# Mutating a nanobody against a DUF402 protein

The target is a DUF402 domain-containing protein from Actinomycetota.

Target sequence: MFPLGEDDHGLWLGAPDGTAVTRGTETPIRSPAFALLIPRSGWWTSVWNEATSDGTGFSFEVYADVCTPPERKGDVVDAIDLDLDVARHRDGSTILLDEDEFEDHRRAYAYPPRVVDQARAAAAELFGRVEDRLEPFGSTGERWLTRAVALG

Starting nanobody, numbered sequentially like the target: QVQLVESGGGSVQPGGSLRLSCVVSGYTSSIVATGWFRQVPGKGLEWVSGIDVHPGTAYYADSVKGRFTISQDNAKNTVYLQMNSLKPEDTAMYYCAAGRAYPGGIVGFDYWGKGTQVTVSS

Predicted starting complex, target first:
């Protein structure tokens, strides 16, 4: 990923079309271009995806991950994924994902009650902001995505 | 473990109809979409149709729009493809597939059934 710049929302990173992405140790798949926001504060990060040209239509245009507040450690951004995700389909509908996985992991790993409360609060706040297109989920992320697309 | 089993294939004359079913077992919350792909022997896979698990929005390849309808019955973990006005060009092995959300919100179709044959001929 490449630094794109910074604004009032935080640090913006970009990845060109064809970037490898993976789930854990599984075989990677290739992503369209995307922009990633590391916010100045809060329990989340968010991605804006270029529309795929393969015709499937399934890439989410916005995908926000609930996580512990991101920490920059040199060239690495460090955060613990807390399972909950807020996504917007290209038809404009907004959805909360992985609630059942969150509940399973909360019990299995004995998440502290404060972490549980923060994750749920972040998911609810994100859902409202993403659904209502409050910035950066209105036009700001799309402008940064355009710059990420220009990398390829 | 996620498993997909297709049924409902067969032979039909042009203009006829078939309904394919795909029963999904081992469903997990990481599965965000299901869909149908098809393959003519010696050719690559072609995406046909897909449906978001939630909210249930359907998508179609241009070649099948207006003729095919995808639907799901979540109580039965089953996805259906209603195929109307079938043409000889629709002859293929039809595969049900399930897609997972990858980091950043792209969808990868990682789970596949064994396929069901559809043959459209006079």
């Amino acid at each position: 990923m490449f630094p794109l710049g910074e604004d009032d929302h935080g640090l913006w990173l970009g990845a060109p079309d064809g970037t490898a992405v993976t789930r854990g140790t599984e075989t990677p798949i290739r992503s369209p271009a995307f922009a990633l926001l590391i916010p100045r504060s809060g329990w989340w990060t968010s991605v804006w995806n270029e529309a795929t040209s393969d015709g499937t239509g399934f890439s989410f245009e916005v995908y926000a991950d609930v996580c512990t507040p991101p920490e920059r450690k040199g060239d690495v951004v460090d955060a613990i994924d807390l399972d909950l995700d807020v996504a917007r389909h290209r038809d404009g509908s907004t959805i909360l994902l992985d609630e059942d996985e969150f509940e399973d992991h909360r019990r299995a790993y004995a998440y502290p009650p404060r972490v549980v409360d923060q994750a749920r609060a972040a998911a609810a706040e994100l859902f409202g902001r993403v659904e209502d297109r409050l910035e950066p989920f209105g036009s700001t992320g799309e402008r940064w995505l355009t710059r990420a697309v220009a990398l390829g | 473990q996620v498993q997909l089993v297709e049924s409902g294939g067969g032979s039909v004359q042009p203009g006829g109809s078939l309904r394919l079913s795909c029963v999904v077992s081992g469903y997990t919350s990481s599965i965000v979409a299901t869909g149908w792909f098809r393959q003519v022997p010696g050719k690559g896979l072609e995406w046909v149709s897909g449906i978001d698990v939630h909210p249930g929005t359907a998508y179609y390849a241009d070649s099948v729009k207006g003729r095919f309808t995808i639907s799901q019955d979540n109580a039965k973990n089953t996805v259906y493809l209603q195929m109307n006005s079938l043409k000889p060009e629709d002859t293929a092995m039809y595969y049900c597939a399930a897609g997972r959300a990858y980091p950043g919100g792209i969808v990868g179709f990682d789970y596949w059934g064994k396929g069901t044959q559809v043959t459209v001929s006079s």

All structures and binding changes here come from a prediction model and its interface score, not from experiments.

## Trial 1: Y59E, I106G

The binder's Tyr59 (CDR2) rests on target Phe58, and its Ile106 (CDR3) on target Ile29, Ser31 and Pro32. What do glutamate and glycine do here?

Result: The variant is inferior by the score and has no reliable pose. Both mutations remove nonpolar surface, a plausible cause. The starting design remains the parent sequence.

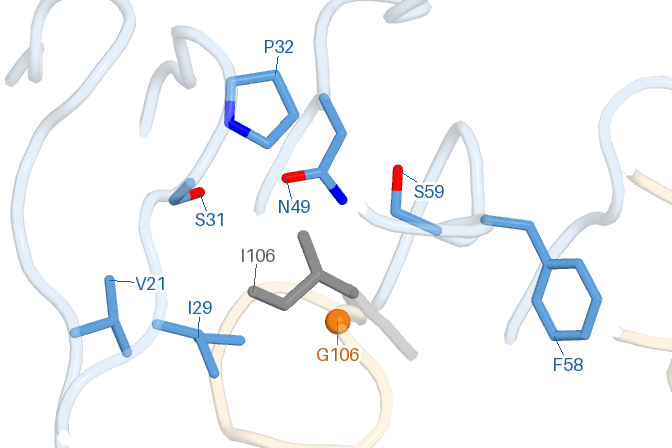
I106G near target Ile29, Ser31 and Pro32, with the old side chain gray, the new orange and target residues blue. In every panel, a dashed line is a polar contact in that particular model; the text follows the consensus of the predictions, so the two can differ.

## Trial 2: S29P, P103V

Ser29 (CDR1) hydrogen-bonds to target Asp98 and Asp100, while Pro103 (CDR3) grazes target Val21, Thr22 and Arg23. How does adding one proline and removing another fare?

Result: A predicted loss, with uncertain docking, so neither is kept. The serine hydroxyl is gone, and both loops may change shape.

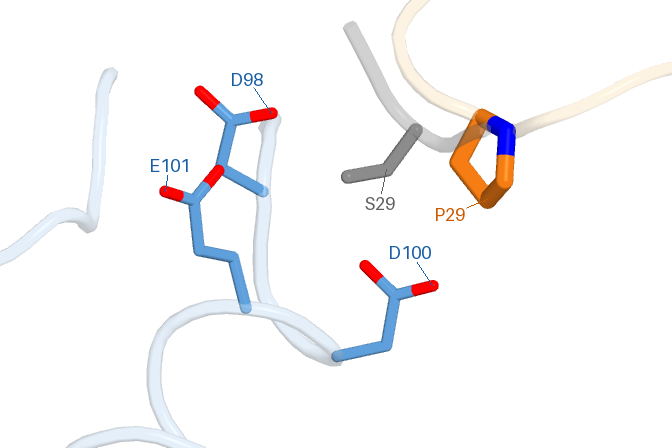
S29P beside target Asp98, Asp100 and Glu101.

## Trial 3: V32I, A101M, G104D, V107M

Val32 (CDR1) contacts target Phe60 and Leu97. In CDR3, Ala101 and Val107 meet target Tyr63 and Phe58, and the backbones of Ala101 and Gly104 hydrogen-bond to target Arg23 and Asn49. What if all four grow?

Result: The set is predicted to be deleterious and is dropped. The model cannot place the binder confidently, perhaps because of crowding.

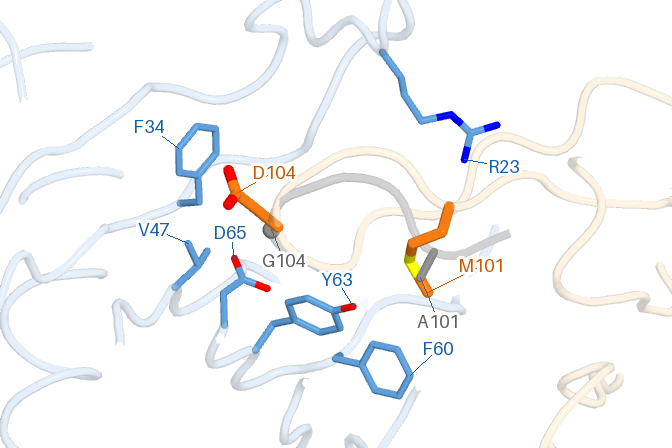
G104D and A101M with target Arg23, Phe60, Tyr63 and Asp65.

## Trial 4: D52E, P55A

In CDR2, Asp52 and Pro55 both lean on target His89, and Asp52 also hydrogen-bonds to it. What follows from a longer acid and an alanine?

Result: Superior by the score, this becomes the parent sequence. Glu52 reaches target Phe58, and Ala55 stays against His89. The binder's Ser29 gains a hydrogen bond to the target Asp98 backbone, while its His54 loses one to His89. Extra reach or a freer loop could explain the gain.

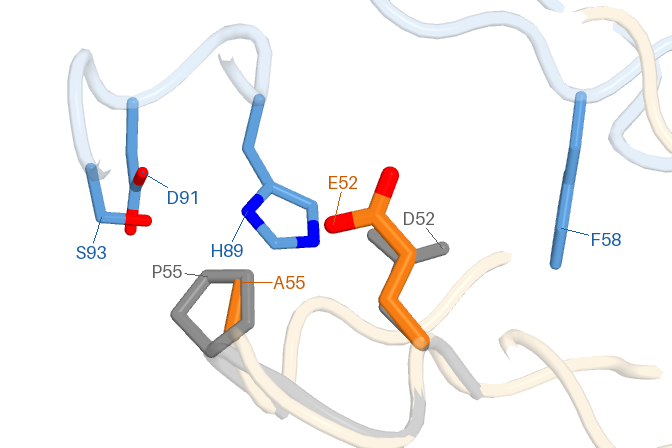
P55A and D52E near target Phe58 and His89, with the old binder laid onto the new pose.

## Trial 5: Y102R, F109Y

In CDR3, Tyr102 lies against target Thr22, Arg23 and Ile29 and hydrogen-bonds to Glu26. The binder's Phe109 only brushes target Gly55 and Phe58. How do arginine and tyrosine compare?

Result: They bring a predicted gain and are carried forward. Arg102 forms a salt bridge with target Glu26 and still touches Ile29, while Tyr109 settles against target Phe58. Charge pairing and closer ring contact may outweigh the binder's Ile106 leaving target Val21 and Ser31.

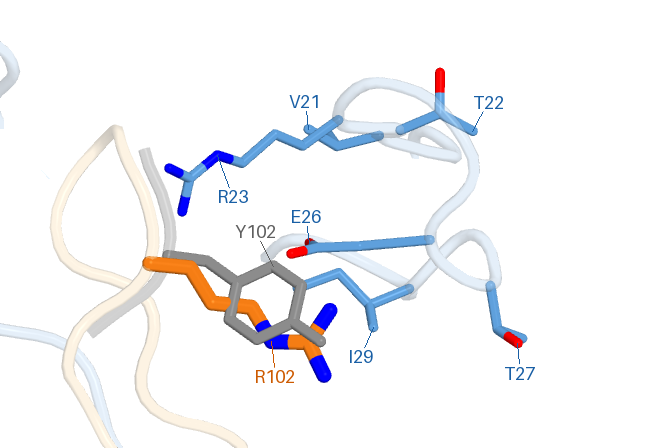
Y102R with target Arg23, Glu26 and Ile29.

## Trial 6: G50D, Y59P, I106L, Y109F

The binder's Tyr59 and Tyr109 press on target Phe58, which Gly50 (CDR2) skims. Its Ile106 contacts target Ile29, Pro32 and Asn49. What happens when all four change?

Result: A large predicted loss, without a trustworthy pose, leaves the parent sequence unchanged. An added charge and a lost ring near target Phe58 are suspects, but no mutation is isolated.

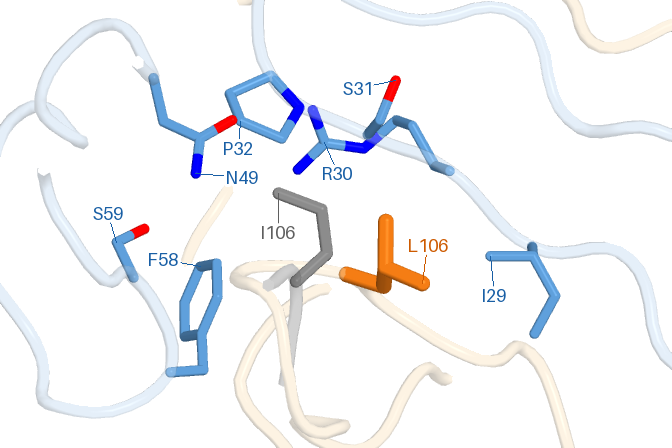
I106L near target Ile29, Pro32 and Asn49.

## Trial 7: E52D, Y109F

The binder's Glu52 sits against target His89, and its Tyr109 against target Phe58. What does restoring their starting residues do?

Result: The pair is far inferior by the score and is discarded. No dependable pose emerges, although the starting design docks with both residues, so their effect probably depends on the surrounding sequence.

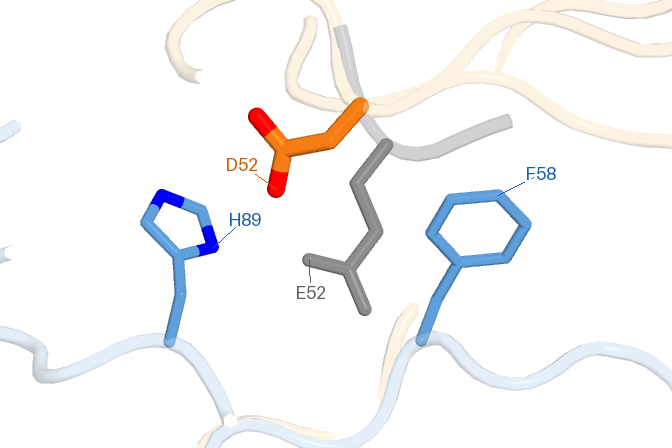
E52D beside target Phe58 and His89.

## Trial 8: Y59E, G105D

Tyr59 contacts target Phe58, and Gly105 (CDR3) makes a backbone-to-backbone hydrogen bond with target Phe60. How do two acids fare?

Result: They are predicted to be strongly deleterious, with no confident placement, and the parent sequence stands. Glycine may allow a close backbone approach that aspartate obstructs, though Y59E could also be responsible.

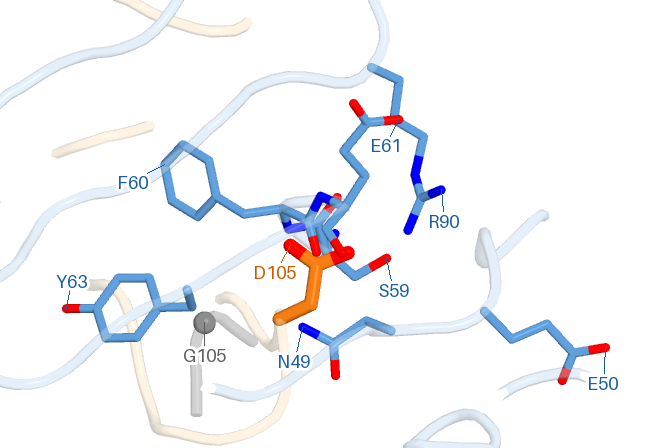
G105D near target Asn49, Phe60 and Glu61, with the variant laid onto the earlier design's pose.

## Trial 9: Y27I, A33V, E52Y, A101W

In CDR1, Tyr27 has no lasting target contact and Ala33 touches target Phe58. The binder's Glu52 and Ala101 meet target His89 and Tyr63, respectively. What comes of four largely hydrophobic replacements?

Result: The predicted loss is large, the docking is unreliable, and none is kept. Tryptophan may be too bulky at binder position 101, among other possible causes.

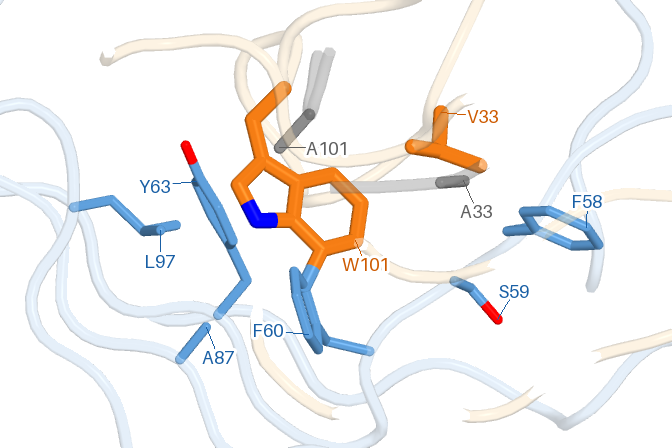
A101W and A33V with target Phe58, Phe60 and Tyr63.

## Trial 10: A33L, P103R

The binder's Ala33 rests on target Phe58, and its Pro103 on target Arg23. What do longer side chains do?

Result: The pair is predicted to be neutral and is not adopted. Leu33 keeps the Phe58 contact, and Arg103 forms salt bridges with target Asp65 and Asp81. The binder's Tyr27 and Tyr109 gain hydrogen bonds to target Asp104 and the Thr56 backbone, but its Tyr59 leaves Phe58. These changes may cancel out.

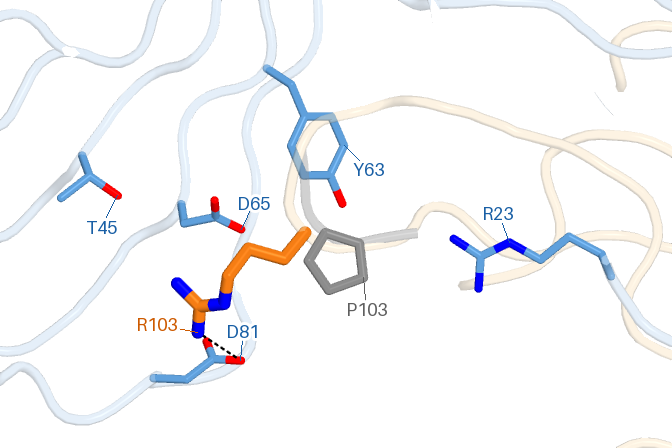
P103R with target Arg23, Asp65 and Asp81.

## Trial 11: A55T, Y109F

The binder's Ala55 touches target His89, and its Tyr109 touches target Phe58. What if one gains a hydroxyl and the other loses one?

Result: The variant is inferior by the score and is set aside. Thr55 additionally reaches target Asp91, and Phe109 contacts target Thr56 as well as Phe58, so the contacts do not explain the loss. Every trial containing Y109F has scored lower, hinting that the hydroxyl matters, but it never changes alone.

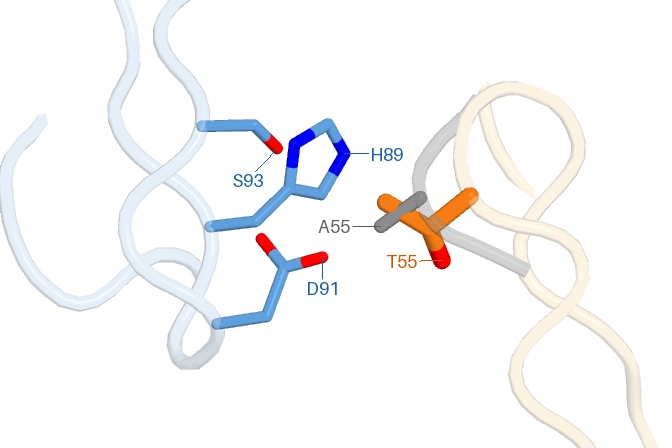
A55T near target His89, Asp91 and Ser93.

## Trial 12: Y27K, S30H

In CDR1, Tyr27 makes no consistent contact, and Ser30 just reaches target Asp98. How do lysine and histidine fare?

Result: Both are predicted to be beneficial as a pair and join the parent sequence. Lys27 lightly touches target Asp100 and Asp104, and His30 target Asp98 and Glu101. With such faint contacts, general attraction to this acidic patch is a possible reason.

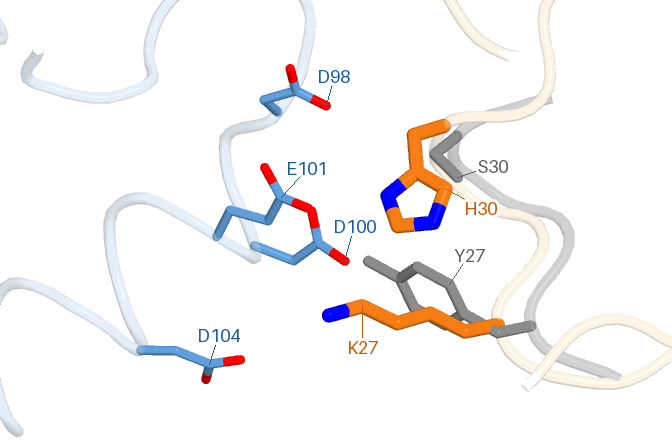
S30H and Y27K with target Asp98, Asp100, Glu101 and Asp104.

## Trial 13: A58T, G108P

Neither Ala58 (CDR2) nor Gly108 (CDR3) steadily engages the target. What do threonine and proline change?

Result: The score is about level, so the parent sequence stays. Thr58 remains out of contact, and Pro108 meets target Ile29. Both positions seem to tolerate these residues without net benefit.

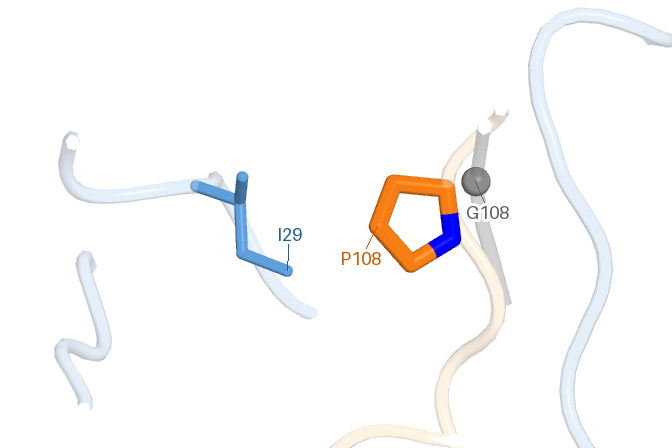
G108P beside target Ile29.

## Trial 14: A101L, R102G, V107T, D110K

In CDR3, Ala101 contacts target Tyr63, and Arg102 pairs with target Glu26 and touches Ile29. The binder's Val107 lies on target Phe58 and Phe60, with a backbone hydrogen bond to Phe58, while its Asp110 has no regular partner. What does reworking this loop do?

Result: It causes a large predicted loss and is not retained. The pose is uncertain. Removing the salt bridge, enlarging Ala101 or placing a hydroxyl against aromatic rings could each contribute.

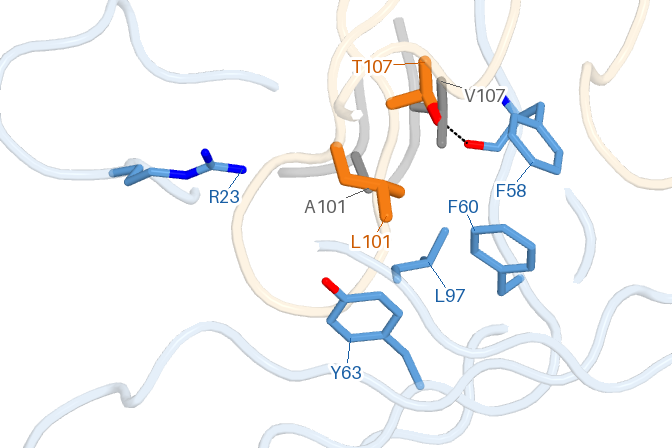
A101L and V107T with target Phe58, Phe60 and Tyr63.

## Trial 15: S29K, A33L, P103R, I106L

The binder's Ser29 hydrogen-bonds to target Asp100, its Ala33 touches target Phe58, and its Pro103 now has no stable contact. Its Ile106 meets target Ile29, Pro32, Asn49 and Ser59. How do two basic residues and two leucines fare?

Result: The combination is superior by the score and becomes the parent sequence. Lys29 grazes target Asp100, Leu33 stays on Phe58, Leu106 keeps only Pro32, and Arg103 finds no steady partner.

Elsewhere, the binder's Arg100 gains a salt bridge with target Asp98, its Tyr109 hydrogen-bonds to the target Thr56 backbone, and its Val32 trades target Leu97 for Phe58. The gain may come from this resettling, with no single mutation clearly responsible.

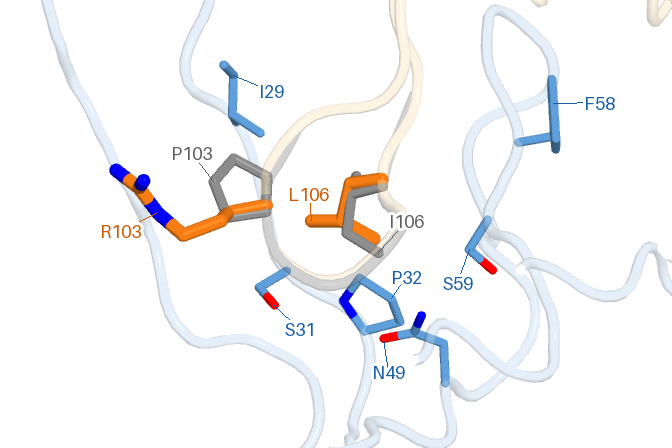
I106L and P103R, with target Ile29, Pro32, Asn49 and Ser59 drawn.

## Trial 16: L33G, E52K

The binder's Leu33 and Glu52 both contact target Phe58, and Glu52 also touches target His89. What follows from removing one side chain and reversing the other's charge?

Result: The pair is predicted to be strongly deleterious and is rejected. Gly33 hardly reaches Phe58, while Lys52 keeps both contacts, and the binder's Lys27 gains a salt bridge with target Asp104. Lost cover over Phe58 is a likely cost, though the charge reversal may matter too.

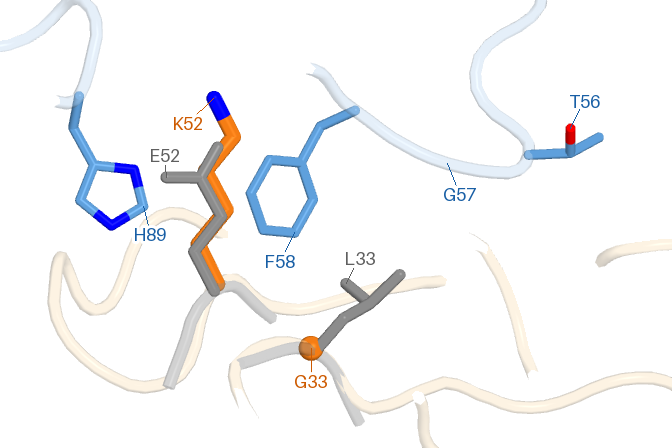
L33G and E52K near target Phe58 and His89.

## What does this target want from a binder?

The best design comes from trial 15. It is far superior to the start by the score, and its predicted interface is confident.

Final sequence: QVQLVESGGGSVQPGGSLRLSCVVSGKTKHIVLTGWFRQVPGKGLEWVSGIEVHAGTAYYADSVKGRFTISQDNAKNTVYLQMNSLKPEDTAMYYCAAGRARRGGLVGYDYWGKGTQVTVSS

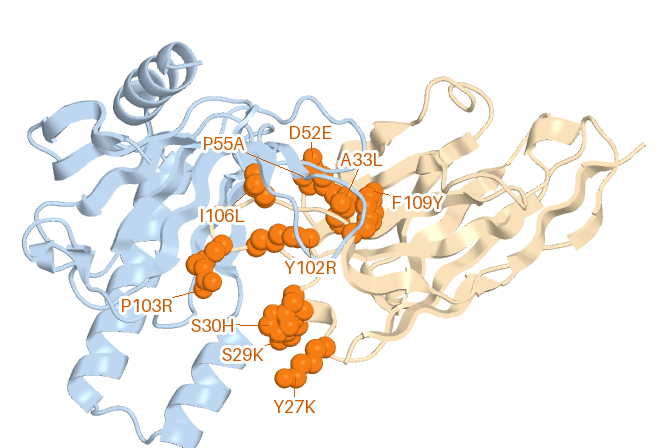
The final complex, with the target pale blue, the binder pale orange and side chains that differ from the start as orange spheres.

The predictions favor nonpolar cover for target Phe58 and Phe60, supplied by the binder's Val32, Leu33 and Val107. The backbones of binder Gly104, Gly105 and Val107 hydrogen-bond to target Asn49, Phe60 and Phe58, respectively. Framework Trp47 and CDR3 Tyr109 lie on target Thr56, while binder Glu52 and Ala55 suit target His89.

The target's acidic patch from Asp98 to Asp104 appears to favor basic or polar partners, notably binder Arg100 and His30, with lysines nearby. Binder Arg102 also arrives with a predicted gain, although its salt bridge is absent from the final model.

The predictions disfavor variants with bulk at binder position 101, acids at 59, 104 or 105, or glycine at 33 or 106. These mutations always occur in combination, so their individual costs remain inferences.